Scientist: The target is a bacterial S-adenosylhomocysteine hydrolase, possibly just one domain of it. The site spans helices, a strand and several loops, and the binder is an antibody Fv.

Target: MILRDKLRKALGRKRANVFLRADFEKLGSNAQLSRALRNLVDEGAVVKIGVGVYAKAKRSALSGKPIPVEPVEFLAPEALKKLGVKVYPSRRTAEYNAGQTTQIPAGAVINTGNRRISRKLGFGPKTIEYENNYNRPTGVDRRPAR

Starting design: VH: QVQLTESGPGLVAPSQSLSITCTVSGFSFTGTIDHWVRQPPGKGLEWLVVIAGTWLEYYNSALKSRLSISKDNSKSQVFLKMNSLQTDDTAMYYCARSYSMEYWGQGTTLTVSS VL: DIELTQSPATLSVTPGDSVSLSCRASQSVDDNLHWYQQKSHESPRLLIKYASTLESGIPSRFSGSGSGTDFTLSINSVETEDFGMYFCQQSSNYRFTFGGGTKLEIK

The two are predicted to dock like this:
Amino acid sequence: MILRDKLRKALGRKRANVFLRADFEKLGSNAQLSRALRNLVDEGAVVKIGVGVYAKAKRSALSGKPIPVEPVEFLAPEALKKLGVKVYPSRRTAEYNAGQTTQIPAGAVINTGNRRISRKLGFGPKTIEYENNYNRPTGVDRRPAR
Amino acid sequence: QVQLTESGPGLVAPSQSLSITCTVSGFSFTGTIDHWVRQPPGKGLEWLVVIAGTWLEYYNSALKSRLSISKDNSKSQVFLKMNSLQTDDTAMYYCARSYSMEYWGQGTTLTVSS
Amino acid sequence: DIELTQSPATLSVTPGDSVSLSCRASQSVDDNLHWYQQKSHESPRLLIKYASTLESGIPSRFSGSGSGTDFTLSINSVETEDFGMYFCQQSSNYRFTFGGGTKLEIK
């Protein structure tokens, strides 16, 4: 069984819709894994949402092109967990939950606490925003849901 | 395997607040997507709120001023709070897990009555 | 919010009949539409996700089709355990709205 087929079978058994390249490093050489992942991307079985981060794909009803099966905002929590990134509720979410505002938070802003994280996660025009205590973000609202 | 169990007060008076807990077993509990859904007696399903991880929250627009959701990953619990209860908040309350709600609890009944 | 209109409200059939249930969205949801079955005194059960993907463990007599605004759940040769409520639900706008439901009942 070629590595692409092993990888497709392994992905089909998993409930999670997001995967790291690192999850499959033991299935073959770096060159084999890179080729297998590229082939799955070309087939539309997965899409890349960050460096070494992939999502299960579906076909867009509008474009016919591969897109993540879930919005990247909903994939980000599991992706960041797999990357070992500790995350917290955004300041706007915490304010809303504490009753300090009636404004519903829009989009995904992820608080990384005292750590500065610059890892890019996204697909197409949508990227995950981060806030942290180093730069004291000014409360930039995320753009609308998909 | 995976089991979701709701627990709540059963009966509350109008204008009071509701707190319901969903306890999840048999599932790894970080980065999960969790919903609350209710069903008034003899009626359809009404989605209330979703939380992804501990921070991404979206609410039913009509109920947003009265709802909050949170979770405690160390206890594998998801919480719903609803304020200013009225008699038409009487319903079965369900928790559900995953984006397309693959897992459901058995529900817990809330009756709002004097 | 996106509204989902299910029709018919009630569908009376004899076991063995093949049926189609309709769900119409007030605006495009692409394929972000899911179908649930709820039997009397039970929790809802996912049947179909993303318009046409059959959930594991669901009999192959169930199928889903459509995209955009018009969706269909089909049951080929209805069995006695299939009677109950059927709900569609959309997930395209971070609101997980349900339709009003179709009751499938024995004729």

Colleague: All structures and binding effects here are computed, not observed. Numbering runs sequentially along each chain. HC and LC mark the binder's heavy and light chains; unprefixed residues are the target's.

Scientist: LC Y50 lies against K58 and hydrogen-bonds to the V69 backbone. What does LC Y50F do to complex formation?

Colleague: It is predicted to leave it about the same, so the starting design remains the incumbent. Phenylalanine keeps the K58 contact but loses the hydrogen bond, which seems dispensable.

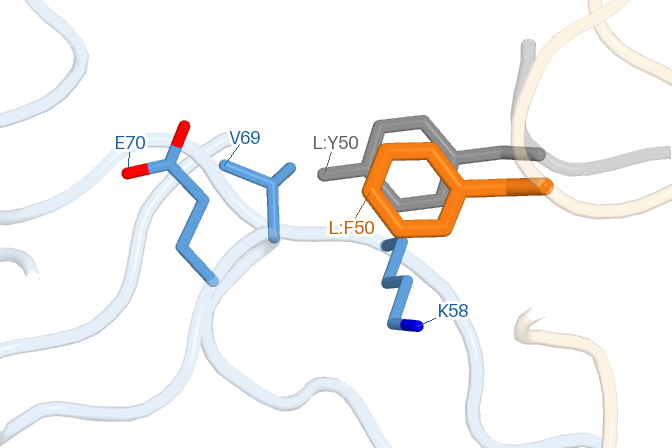
LC Y50F beside K58, V69 and E70, with the old side chain gray, the new one orange and target residues blue. Here and below, any dashes link polar atoms that lie close in one sampled model; some don't hold up in repeat predictions, and the text doesn't count them.

Scientist: LC D30 touches L62. Does LC D30F make the binder stick better?

Colleague: No, predicted binding is far worse. The phenylalanine has no reliable placement, so contacts offer no explanation.

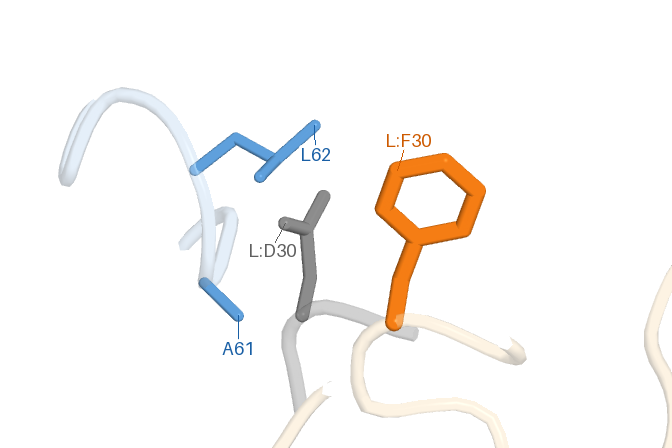
LC D30F with A61 and L62.

Scientist: HC Y99, in CDR-H3, rests on E70, P71 and F74. Does HC Y99R damage binding?

Colleague: It does, severely, in the prediction. Arginine reaches the same residues, but the binder shifts, and HC V50 and HC A52 leave F74. This patch probably prefers a flat ring to a flexible cation.

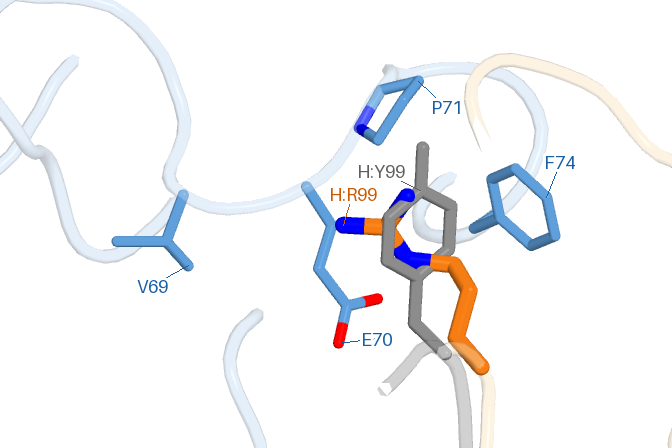
HC Y99R with V69, E70, P71 and F74.

Scientist: HC A52, in CDR-H2, also touches F74. After HC A52V, is binding more or less avid?

Colleague: More avid, by prediction, and this design becomes the incumbent. Valine keeps the F74 contact while the binder shifts, bringing HC W55 against E78 and K81. The extra methyl groups probably fill space beside the F74 ring.

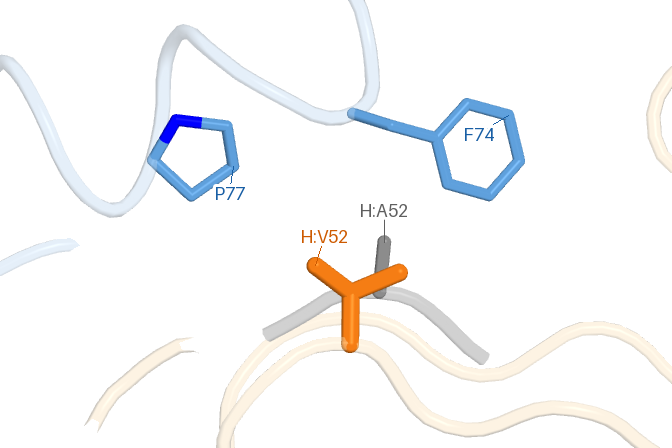
HC A52V with F74 and P77.

Scientist: HC T30 now has no stable target contact. How does HC T30D affect complex formation?

Colleague: It is predicted to be disfavoured. Aspartate forms a salt bridge with K81, but hydrogen bonds to N97 and Y96 disappear elsewhere. Nearby E78 may also make a negative charge unwelcome.

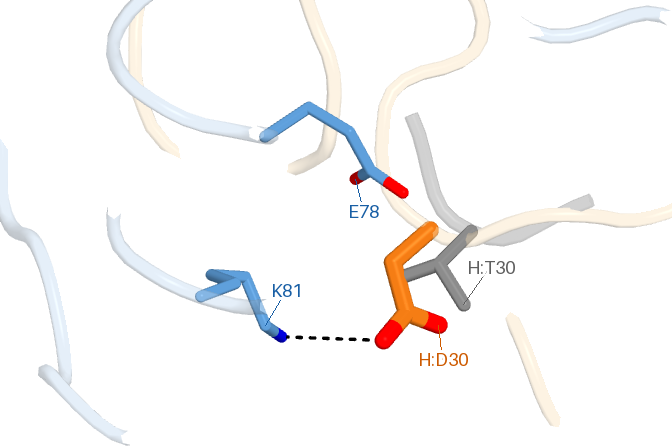
HC T30D with E78 and K81.

Scientist: HC W55 covers P77, E78, K81 and V87. Does HC W55F improve binding?

Colleague: No, modelled binding worsens. Phenylalanine keeps P77 and V87 and reaches Y88 and P89, but gives up E78 and K81. The larger indole probably covers this broad surface better.

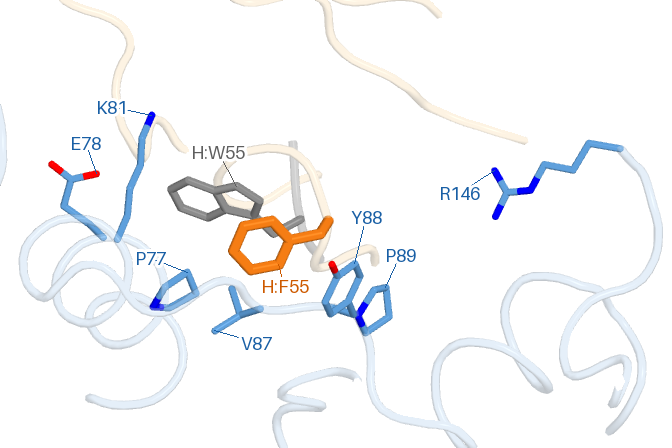
HC W55F with P77, E78, K81, V87, Y88 and P89.

Scientist: In the incumbent carrying HC A52V, LC D30 has no consistent contact. Does LC D30F harm binding in this background?

Colleague: It does; predicted binding suffers badly again, although the ring now settles on L62. Both results may reflect the cost of replacing a small acid with a bulky hydrophobe near a lysine- and arginine-rich stretch.

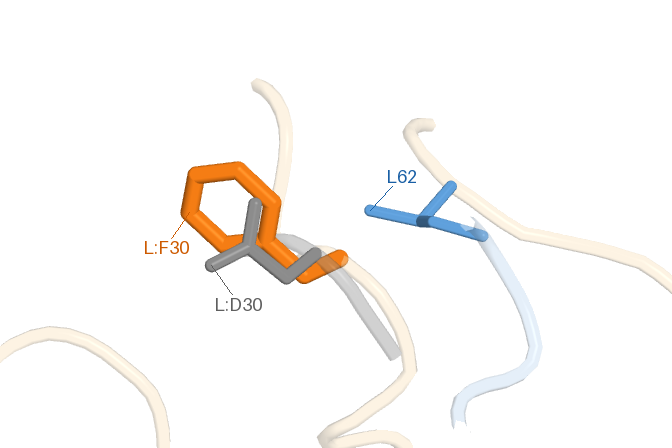
LC D30F with L62.

Scientist: Back at HC T30, which lacks a stable partner, does HC T30L make binding more or less avid?

Colleague: Much less avid, the prediction says, even though leucine leans on K81. Taken with the aspartate result, this suggests the position suits a small, uncharged polar side chain.

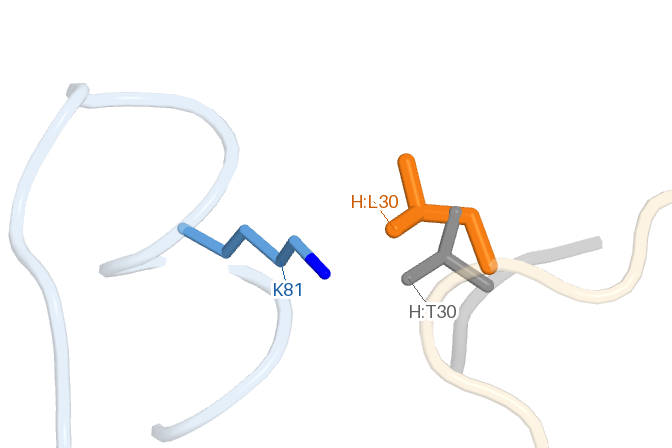
HC T30L with K81.

Scientist: LC R95, in CDR-L3, hydrogen-bonds to Y96 and touches I104. What does LC R95Y do to complex formation?

Colleague: It is predicted to be essentially unaffected, so the incumbent stands. Tyrosine lies against Y96, I104 and P105, and that packing may offset the lost hydrogen bond.

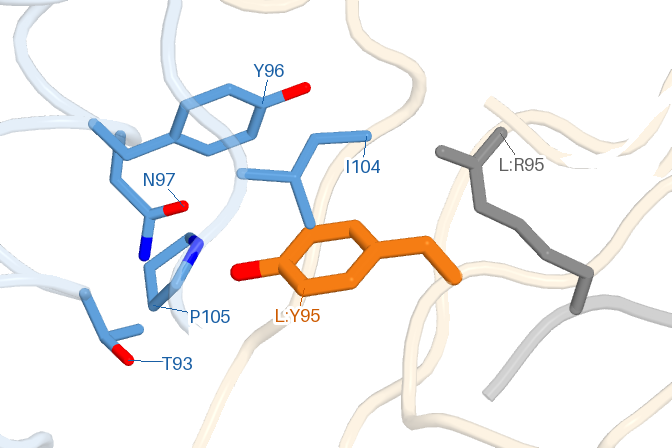
LC R95Y with Y96, I104 and P105.

Scientist: HC E57 has a backbone hydrogen bond to N97 and a salt bridge with R146. Does HC E57K help the binder stick?

Colleague: Yes, predicted binding improves, and this becomes the incumbent, retaining HC A52V. Lysine simply rests against N97, while HC W55 trades E78 and K81 for Y88, P89 and T93. That reseating may outweigh a salt bridge to the target's terminal, probably mobile, residue.

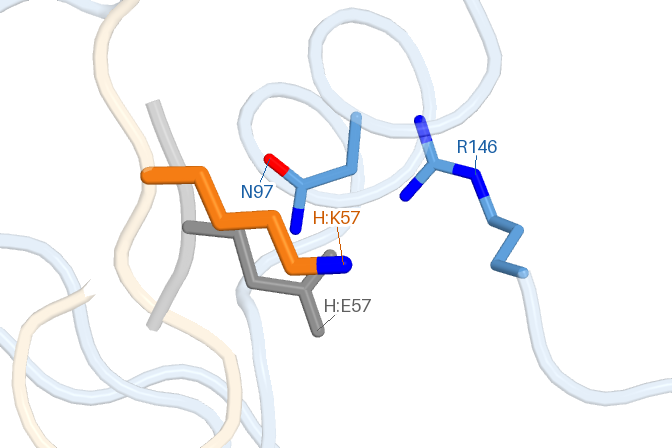
HC E57K with N97 and R146.

Scientist: LC Y94 hydrogen-bonds to E73 and packs against E73, F74 and I104. Does LC Y94A damage binding?

Colleague: It does, according to the prediction. Alanine only grazes F74, and HC L56 loses its F74 contact too. The tyrosine probably contributes both a covering ring and a polar anchor.

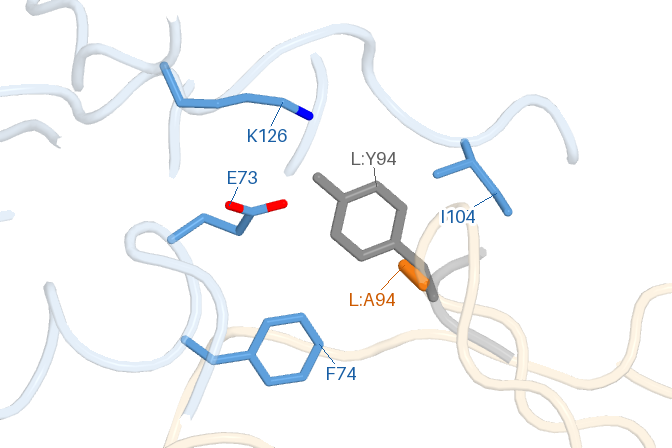
LC Y94A with E73, F74, I104 and K126.

Scientist: HC Y58 sits against F74 and I104. Is binding more or less avid after HC Y58M?

Colleague: It is expected to be far less avid. Methionine touches Y96, I104 and P105 but leaves F74, suggesting that nearby packing cannot replace a ring against F74.

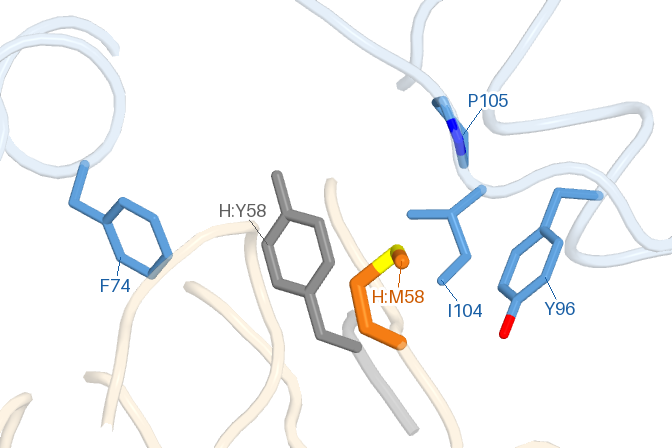
HC Y58M with F74, Y96, I104 and P105.

Scientist: HC I33, in CDR-H1, contacts E70 and F74. How does HC I33M affect complex formation?

Colleague: It is predicted to be disfavoured. Methionine keeps F74 but loses E70, and light-chain contacts with A61 and L62 drop away. The compact, branched isoleucine probably fits more snugly.

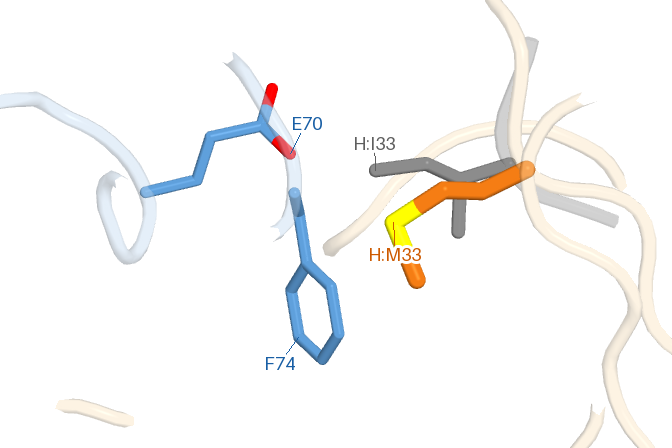
HC I33M with E70 and F74.

Scientist: HC F27 lies against R15. Does HC F27L strengthen binding?

Colleague: No, computed binding is worse. Leucine finds no lasting contact, and HC F29 comes away from A16. The ring may offer R15 a cation–π interaction that leucine cannot.

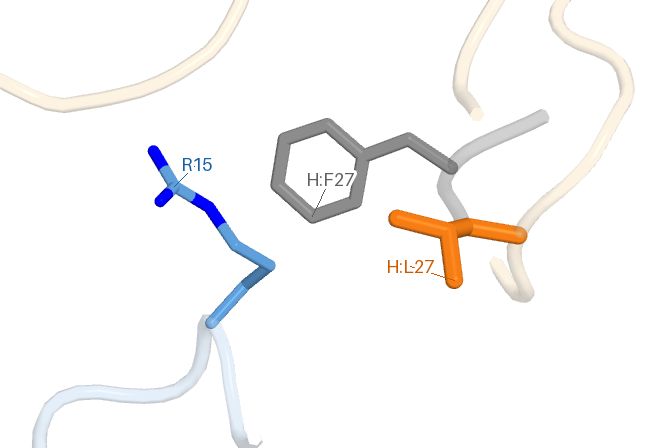
HC F27L with R15.

Scientist: Which design is best overall?

Colleague: The one carrying HC A52V + HC E57K. It is predicted to bind far better than the starting design, with a confidently modelled interface.

Final design: VH: QVQLTESGPGLVAPSQSLSITCTVSGFSFTGTIDHWVRQPPGKGLEWLVVIVGTWLKYYNSALKSRLSISKDNSKSQVFLKMNSLQTDDTAMYYCARSYSMEYWGQGTTLTVSS VL: DIELTQSPATLSVTPGDSVSLSCRASQSVDDNLHWYQQKSHESPRLLIKYASTLESGIPSRFSGSGSGTDFTLSINSVETEDFGMYFCQQSSNYRFTFGGGTKLEIK

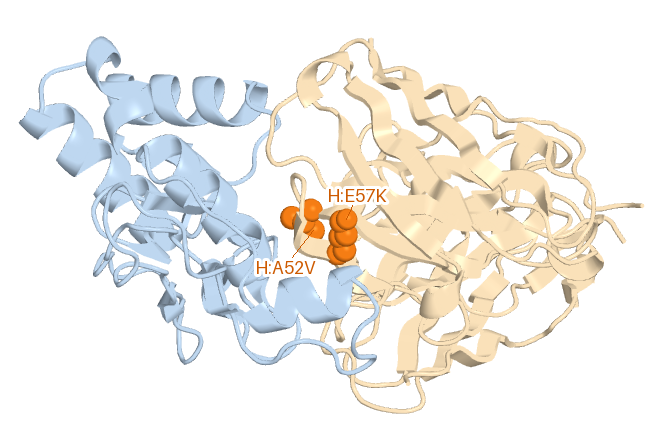
The whole final complex, with the target pale blue, the binder pale orange and side chains that differ from the start as orange spheres.

Scientist: So what does this target want from a binder?

Colleague: The predictions favour enclosing F74 with tyrosines at HC 58, HC 99 and LC 94, and branched hydrophobes at HC 33 and HC 52. Around that centre, they favour tryptophan at HC 55 over P77 and V87 to P89, phenylalanine at HC 27 against R15, and lysine over glutamate at HC 57. LC 50 tolerates phenylalanine, and LC 95 tyrosine.

They disfavour shrinking the aromatics around F74 or exchanging them for flexible chains, placing bulky hydrophobes at HC 30 or LC 30, and putting an acid at HC 30. At those two positions, the modelled preference is for the original threonine and aspartate, even when a replacement gains a contact.